# Side-chain preferences of a nanobody against an Acetobacteraceae attachment protein

A tryptophan in a loop near the C-terminus was the most distinctive residue of the site examined on the target, an attachment protein from Acetobacteraceae, or possibly one domain of it. All structures and outcomes described here were computed, and none was tested experimentally.

Target sequence: MATQDPVIYVVADGEKARFLRLEGPQLRTIASFDLHKGSNAETDVGSIKAPRENPHEQLKEHFTRDLAGHINKAAQNSDVEGILLVAPAQALHEIREHLDKPTSKKLFKTVVKDLVNTPDHDLLKHLDRPETGWPELASV

Starting nanobody: QLQLVESGGGLVQAGGSMRLSCAASGTIEKKLMGWHRQAPGKQRELVAKIFFGRTTYDDSVKGRFTISRDNTKNTVYLQMNSLKVEDTAVYYCAAADFGEGKRVYWGQGTQVTVSS

Besides that tryptophan, W134, the site included hydrophobic target residues such as V7 and F108 and charged ones such as D5, E81 and K109. Residues were numbered sequentially along each chain, without an antibody scheme. Each mutant was made from and compared with the reference, the best design up to that point. The starting nanobody, which could not be placed reliably on the target, served as the first reference.

## The CDR2 loop and the base of CDR3

The first mutant changed R to W at position 54 in CDR2, where the arginine had no assignable contacts. This variant was predicted to lose affinity. Its placement was also uncertain, so no contact explained the cost of exchanging a positive charge for a bulky ring.

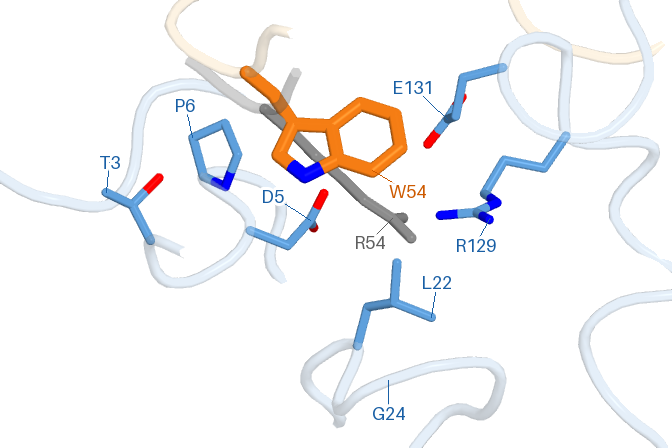
R to W at binder position 54, with the old side chain in gray, the new one in orange and target residues, including D5, P6 and E131, in blue. Only one of the repeated predictions is pictured each time, with dashes for its possible hydrogen bonds; only those that persist from model to model count as bonds in the text.

The second mutant combined F to Y at position 52 in CDR2 with A to R at position 96 in CDR3, neither of which had known partners. With both mutations, the complex was predicted to be less stable. No dependable binding mode emerged, and the effects of the added hydroxyl and the added charge could not be separated.

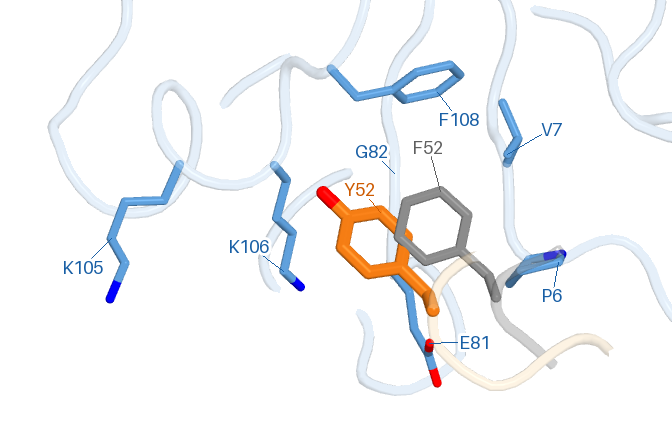
F to Y at binder position 52, with target residues including P6, E81, G82 and F108.

Position 54, its contacts still undefined, was next changed from R to I. Under this mutation, predicted affinity went down. The geometry remained unresolved, although the similar results for isoleucine and tryptophan suggested that a hydrophobic side chain was a poor substitute for the charged one.

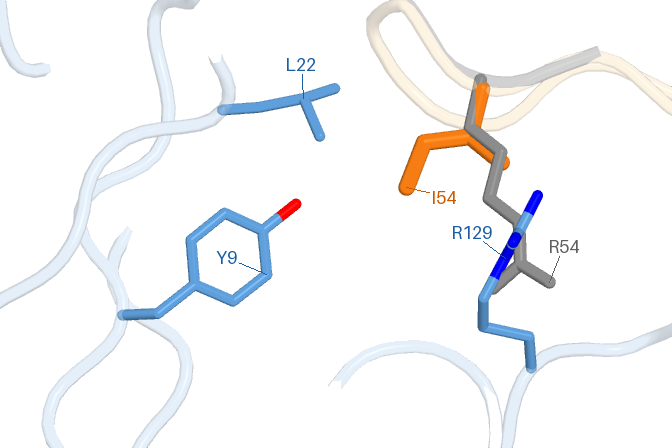
R to I at binder position 54, with the old binder laid onto the new pose beside target Y9, L22 and R129.

The neighbouring glycine, likewise without defined contacts, was replaced by changing G to S at position 53. This binder was predicted to bind far more strongly than the reference and took its place. The nanobody now adopted a credible pose, in which S53 hydrogen-bonded to target E81 through both backbone and side chain. A small hydroxyl group suits a carboxylate partner, and serine may also have restrained a loop that glycine left flexible.

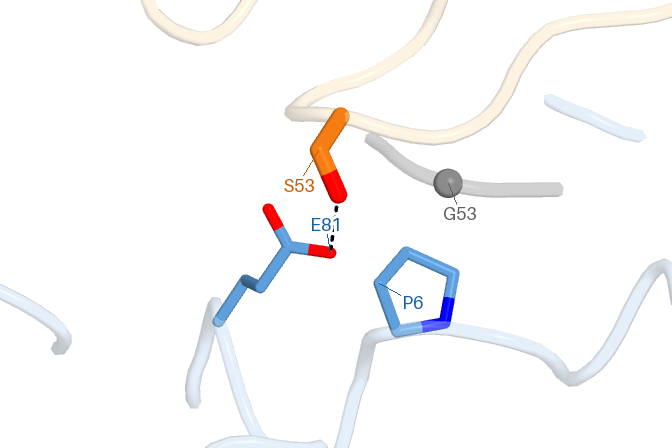
G to S at binder position 53, with target P6 and E81.

In the new reference, binder F52 lay against target P6, E81, G82 and F108, and the next mutant changed F to N at position 52. The variant was predicted to lose much of its affinity, and it could no longer be positioned with confidence. A short polar amide probably could not replace a ring that spanned several target loops.

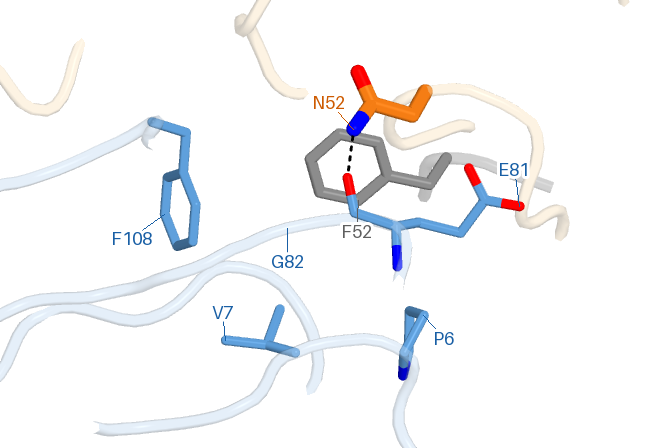
F to N at binder position 52, with target P6, V7, E81, G82 and F108.

## CDR3 and the target's C-terminal loop

The mutation A to V at position 96 enlarged a CDR3 side chain that touched target W134. The complex was predicted to be about as stable as before, and the reference was retained. Valine reached both W134 and P135 in a shifted pose. Binder K30 gained contact with target K105 and L107, and binder K102 formed a salt bridge with target D128, but binder F51 and F98 lost target V7 and D128, respectively. These gains and losses may have cancelled.

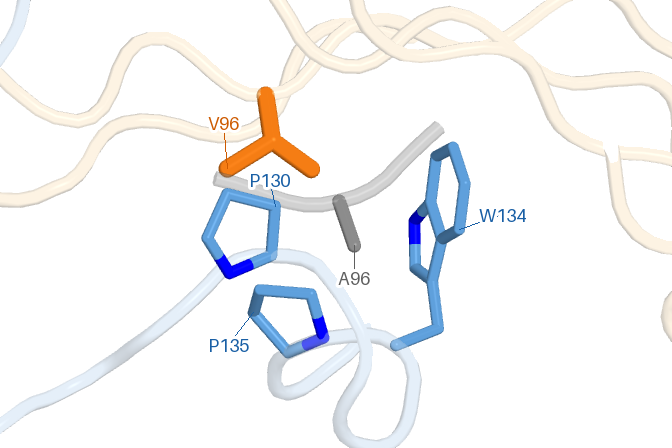
A to V at binder position 96, with target P130, W134 and P135.

Changing K to D at position 102 reversed the charge of a CDR3 residue that only grazed target D128. Predicted affinity held roughly steady, and the reference did not change. The pose moved, bringing the aspartate against target R129 without a salt bridge. Binder R54 paired with target D5 while binder F98 left target D128, apparently an even exchange.

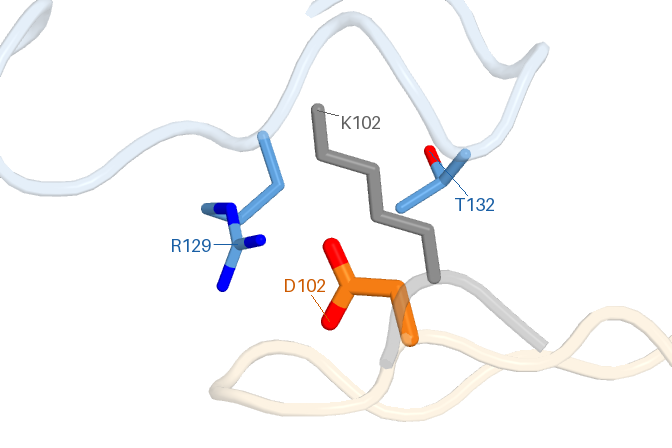
K to D at binder position 102, with the old binder laid onto the new pose beside target R129 and T132.

The mutation F to D at position 98 removed a CDR3 ring that contacted target L84, F108, K109, D128, R129 and P130. This binder was predicted to bind about as strongly as the reference and was not carried forward. The aspartate only brushed F108 and K109, and binder F51 lost target V7. In the altered pose, however, binder R54 formed salt bridges with target D5 and E131, which may have compensated for the missing packing.

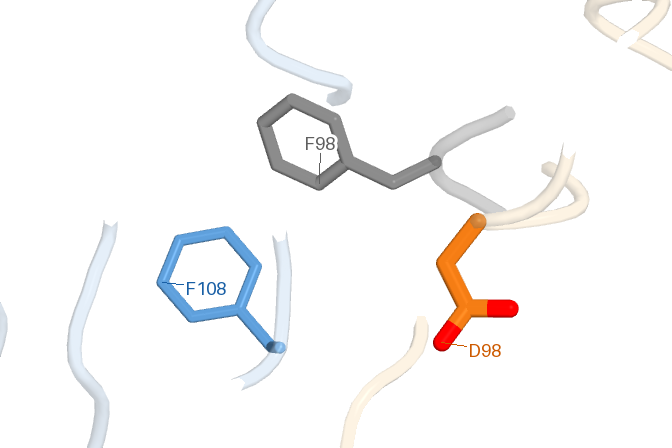
F to D at binder position 98, with target F108.

## CDR2 and the surface around target D5 and E81

A double mutant combined R to K at position 54 with A to V at position 96. The arginine had touched target Q4 and P6, hydrogen-bonded to the Q4 backbone and formed a salt bridge with E81, while the alanine had touched target W134. The variant was predicted to gain affinity and became the reference, carrying S53, K54 and V96.

The pose shifted, with K54 forming salt bridges to target D5 and E131 and resting on P6, while V96 stayed on W134. Binder K30 gained contact with target K105, and binder K102 replaced F98 against target D128. Because valine alone had been neutral, the gain probably came from the lysine engaging a different acidic patch, though it may have needed the valine as well.

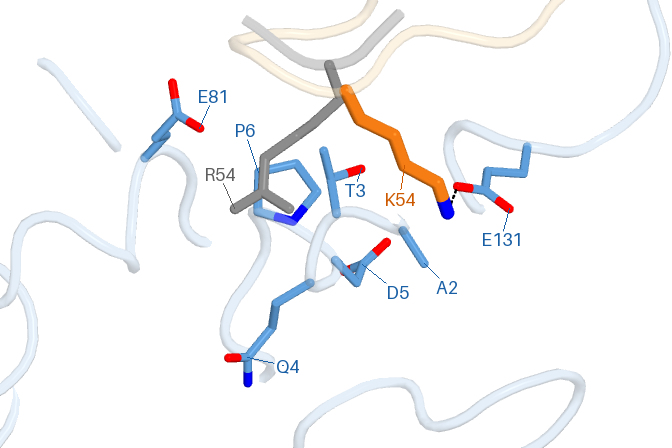
R to K at binder position 54, with target residues including Q4, D5, P6, E81 and E131.

The next mutant changed S to D at position 53, where serine hydrogen-bonded to target E81. With this mutation, the complex was predicted to be far less stable. The aspartate still touched E81, but the hydrogen bonds were gone and two negative charges now sat close together. Their repulsion likely outweighed a restored contact between binder F98 and target D128.

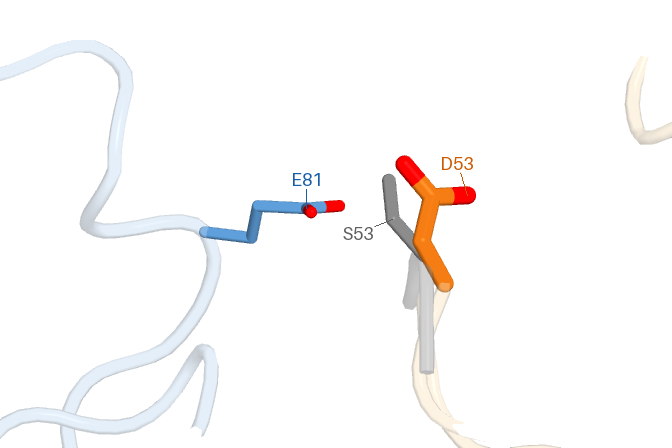
S to D at binder position 53, with target E81.

The mutation F to Y at position 51 added a hydroxyl to a CDR2 ring nestled against target V7, F108 and P130. Predicted affinity went down sharply. Of those partners, tyrosine kept only V7, suggesting that this nonpolar patch accommodated the hydroxyl poorly.

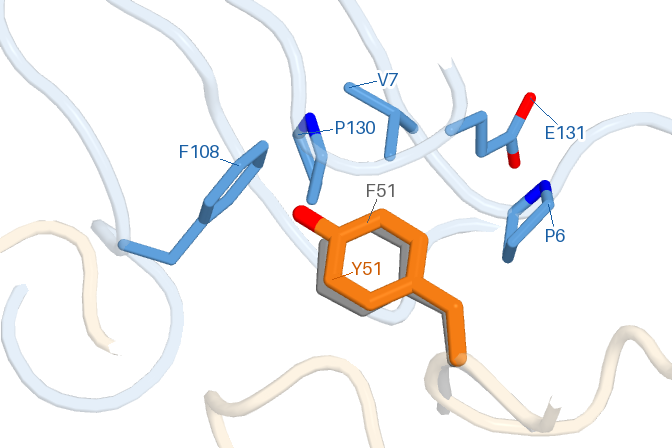
F to Y at binder position 51, with target residues including V7, F108 and P130.

## The surface around target F108 and K109

The change of K to D at position 102 was repeated in the current reference, where the lysine lay against target D128. This binder was predicted to bind more strongly and became the reference. D102 formed a salt bridge with target K109, although binder F98 lost its backbone hydrogen bond to that residue. The same mutation had been neutral before K54 and V96 were present, so its value probably depended on a pose that brought K109 within reach.

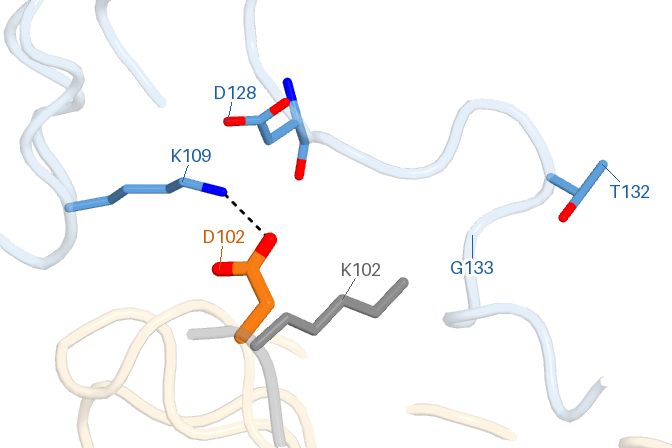
K to D at binder position 102, with target K109, D128, T132 and G133.

Another mutant paired F to K at position 52 with G to F at position 99 in CDR3. F52 had covered target P6, E81, G82 and F108, whereas G99 had made only marginal contact with F108. The variant was predicted to lose affinity heavily, and no reliable pose remained. Removing the ring at position 52 was a plausible cause, given the asparagine result, but the added bulk at position 99 could also have contributed.

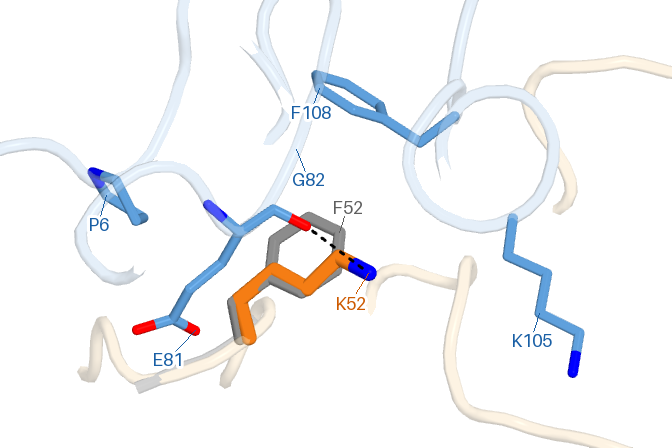
F to K at binder position 52, with target P6, E81, G82, K105 and F108.

Changing D to Y at position 102 replaced the salt-bridge partner of target K109. The resulting complex was predicted to be less stable. Tyrosine merely skimmed target D128, P135 and E136. The backbone hydrogen bond from binder F98 to K109 returned, but apparently did not make up for the lost charge pair.

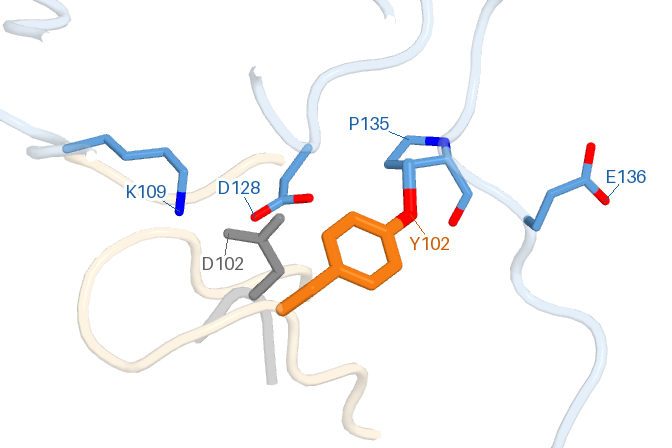
D to Y at binder position 102, with target K109, D128, P135 and E136.

The mutation F to K at position 98 replaced a ring that now rested on target F108 and K109. Under this mutation, computed affinity fell steeply. The lysine touched target F108 and P130 and made hydrogen bonds with K109 and the R129 backbone, while binder F51 lost target V7. The contacts did not readily explain so large a drop, since V7 had also been lost in the neutral aspartate mutant. A positive charge near target K109 and R129 may have been unfavorable, although the two mutants came from different references.

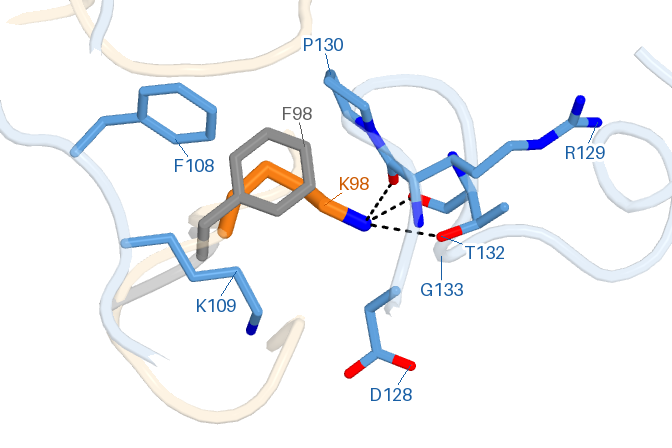
F to K at binder position 98, with target residues including F108, K109, R129 and P130.

## The CDR1 and CDR2 face

One mutant combined K to N at position 30 in CDR1 with K to F at position 54. K30 had hydrogen-bonded to the backbone of target K105 and L107 and lain against K105 and F108, while K54 had paired with target D5 and touched P6. This binder was predicted to bind far more weakly than the reference, and its position on the target became uncertain. Asparagine has less reach than lysine, and phenylalanine cannot form a salt bridge, so either mutation could have been responsible.

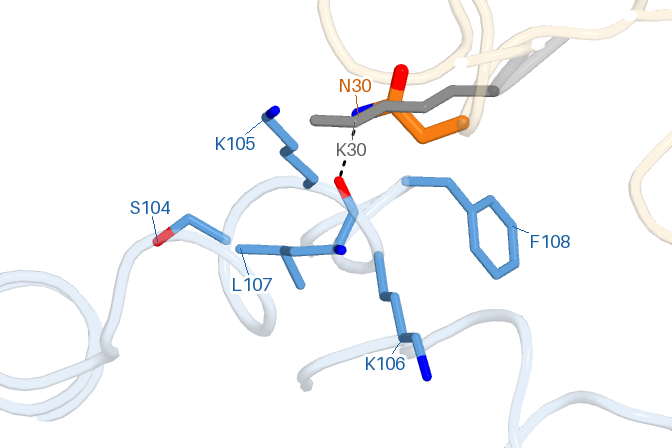
K to N at binder position 30, with target S104, K105, K106, L107 and F108.

The mutation L to V at position 32 in CDR1 was made together with F to Q at position 52. The leucine had contacted target W134, and the phenylalanine target P6, E81, G82 and F108. The variant was predicted to suffer a large loss of affinity.

V32 kept W134, but Q52 retained only E81, with a hydrogen bond to its backbone. As the pose shifted, binder K30 moved a hydrogen bond from the backbone of target K105 to that of S104, and binder H36 reached target L137. Binder F51 lost target V7, and binder K54 lost its salt bridge with target D5. The result fitted a need for a ring at position 52, though neither mutation was tested alone.

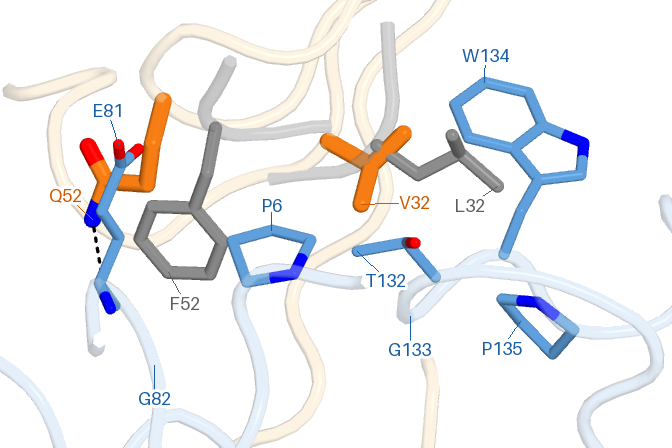
F to Q at binder position 52 and L to V at position 32, with target residues including P6, E81, G82 and W134.

The change of F to Y at position 51 was repeated with D102 present, where the phenylalanine touched target V7 and F108. The complex was predicted to be much less stable. This time tyrosine kept both partners, and binder F52 gained contact with V7, so lost packing did not account for the result. The cost of placing a hydroxyl against a nonpolar surface would fit both tyrosine mutants at this position.

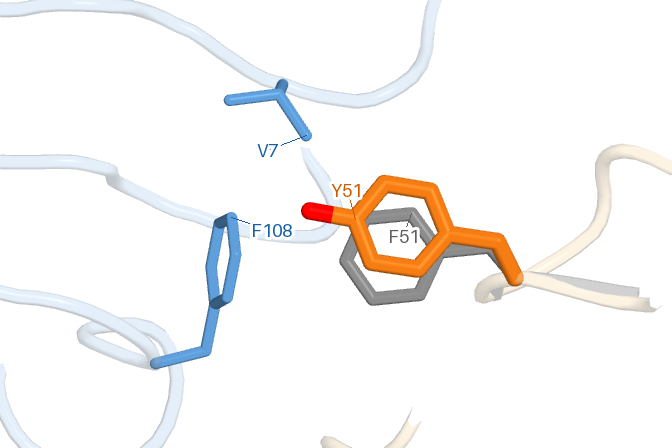
F to Y at binder position 51, with target V7 and F108.

## The whole interface

The best design carried G to S at position 53, R to K at position 54, A to V at position 96 and K to D at position 102. It was predicted to bind far more strongly than the starting nanobody, and its interface was modelled with moderate confidence.

Final nanobody: QLQLVESGGGLVQAGGSMRLSCAASGTIEKKLMGWHRQAPGKQRELVAKIFFSKTTYDDSVKGRFTISRDNTKNTVYLQMNSLKVEDTAVYYCAAVDFGEGDRVYWGQGTQVTVSS

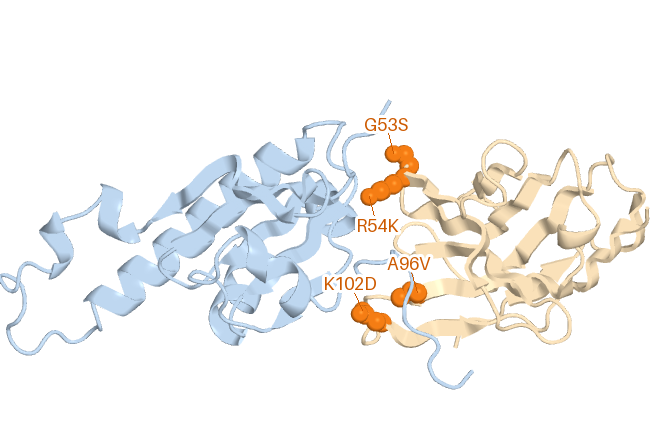
The whole final complex, with the target in pale blue, the binder in pale orange and the side chains that differ from the start as orange spheres.

The predictions favored a CDR2 with phenylalanines at positions 51 and 52 over target P6, V7 and F108, a small hydrogen-bonding serine at 53 facing target E81, and a lysine at 54 near target D5. With K54 and V96 in place, they also favored an aspartate at 102 to pair with target K109. Target W134 was surrounded by binder L32, H36, L46, K49, A94 and V96, with alanine and valine about equal at 96 when compared alone. Binder K30 held the target backbone at K105 and L107, and binder V104 and W106 covered target P135 and L137, though none of these three was tested individually.

The predictions disfavored tyrosine at binder position 51, polar replacements for the ring at 52, a negative charge at 53, hydrophobic residues at 54 and tyrosine at 102. Position 98 tolerated aspartate in one reference but not lysine in another. Overall, they favored intact hydrophobic packing in CDR2, flanked by polar side chains matched to the target charges that the pose brought within reach.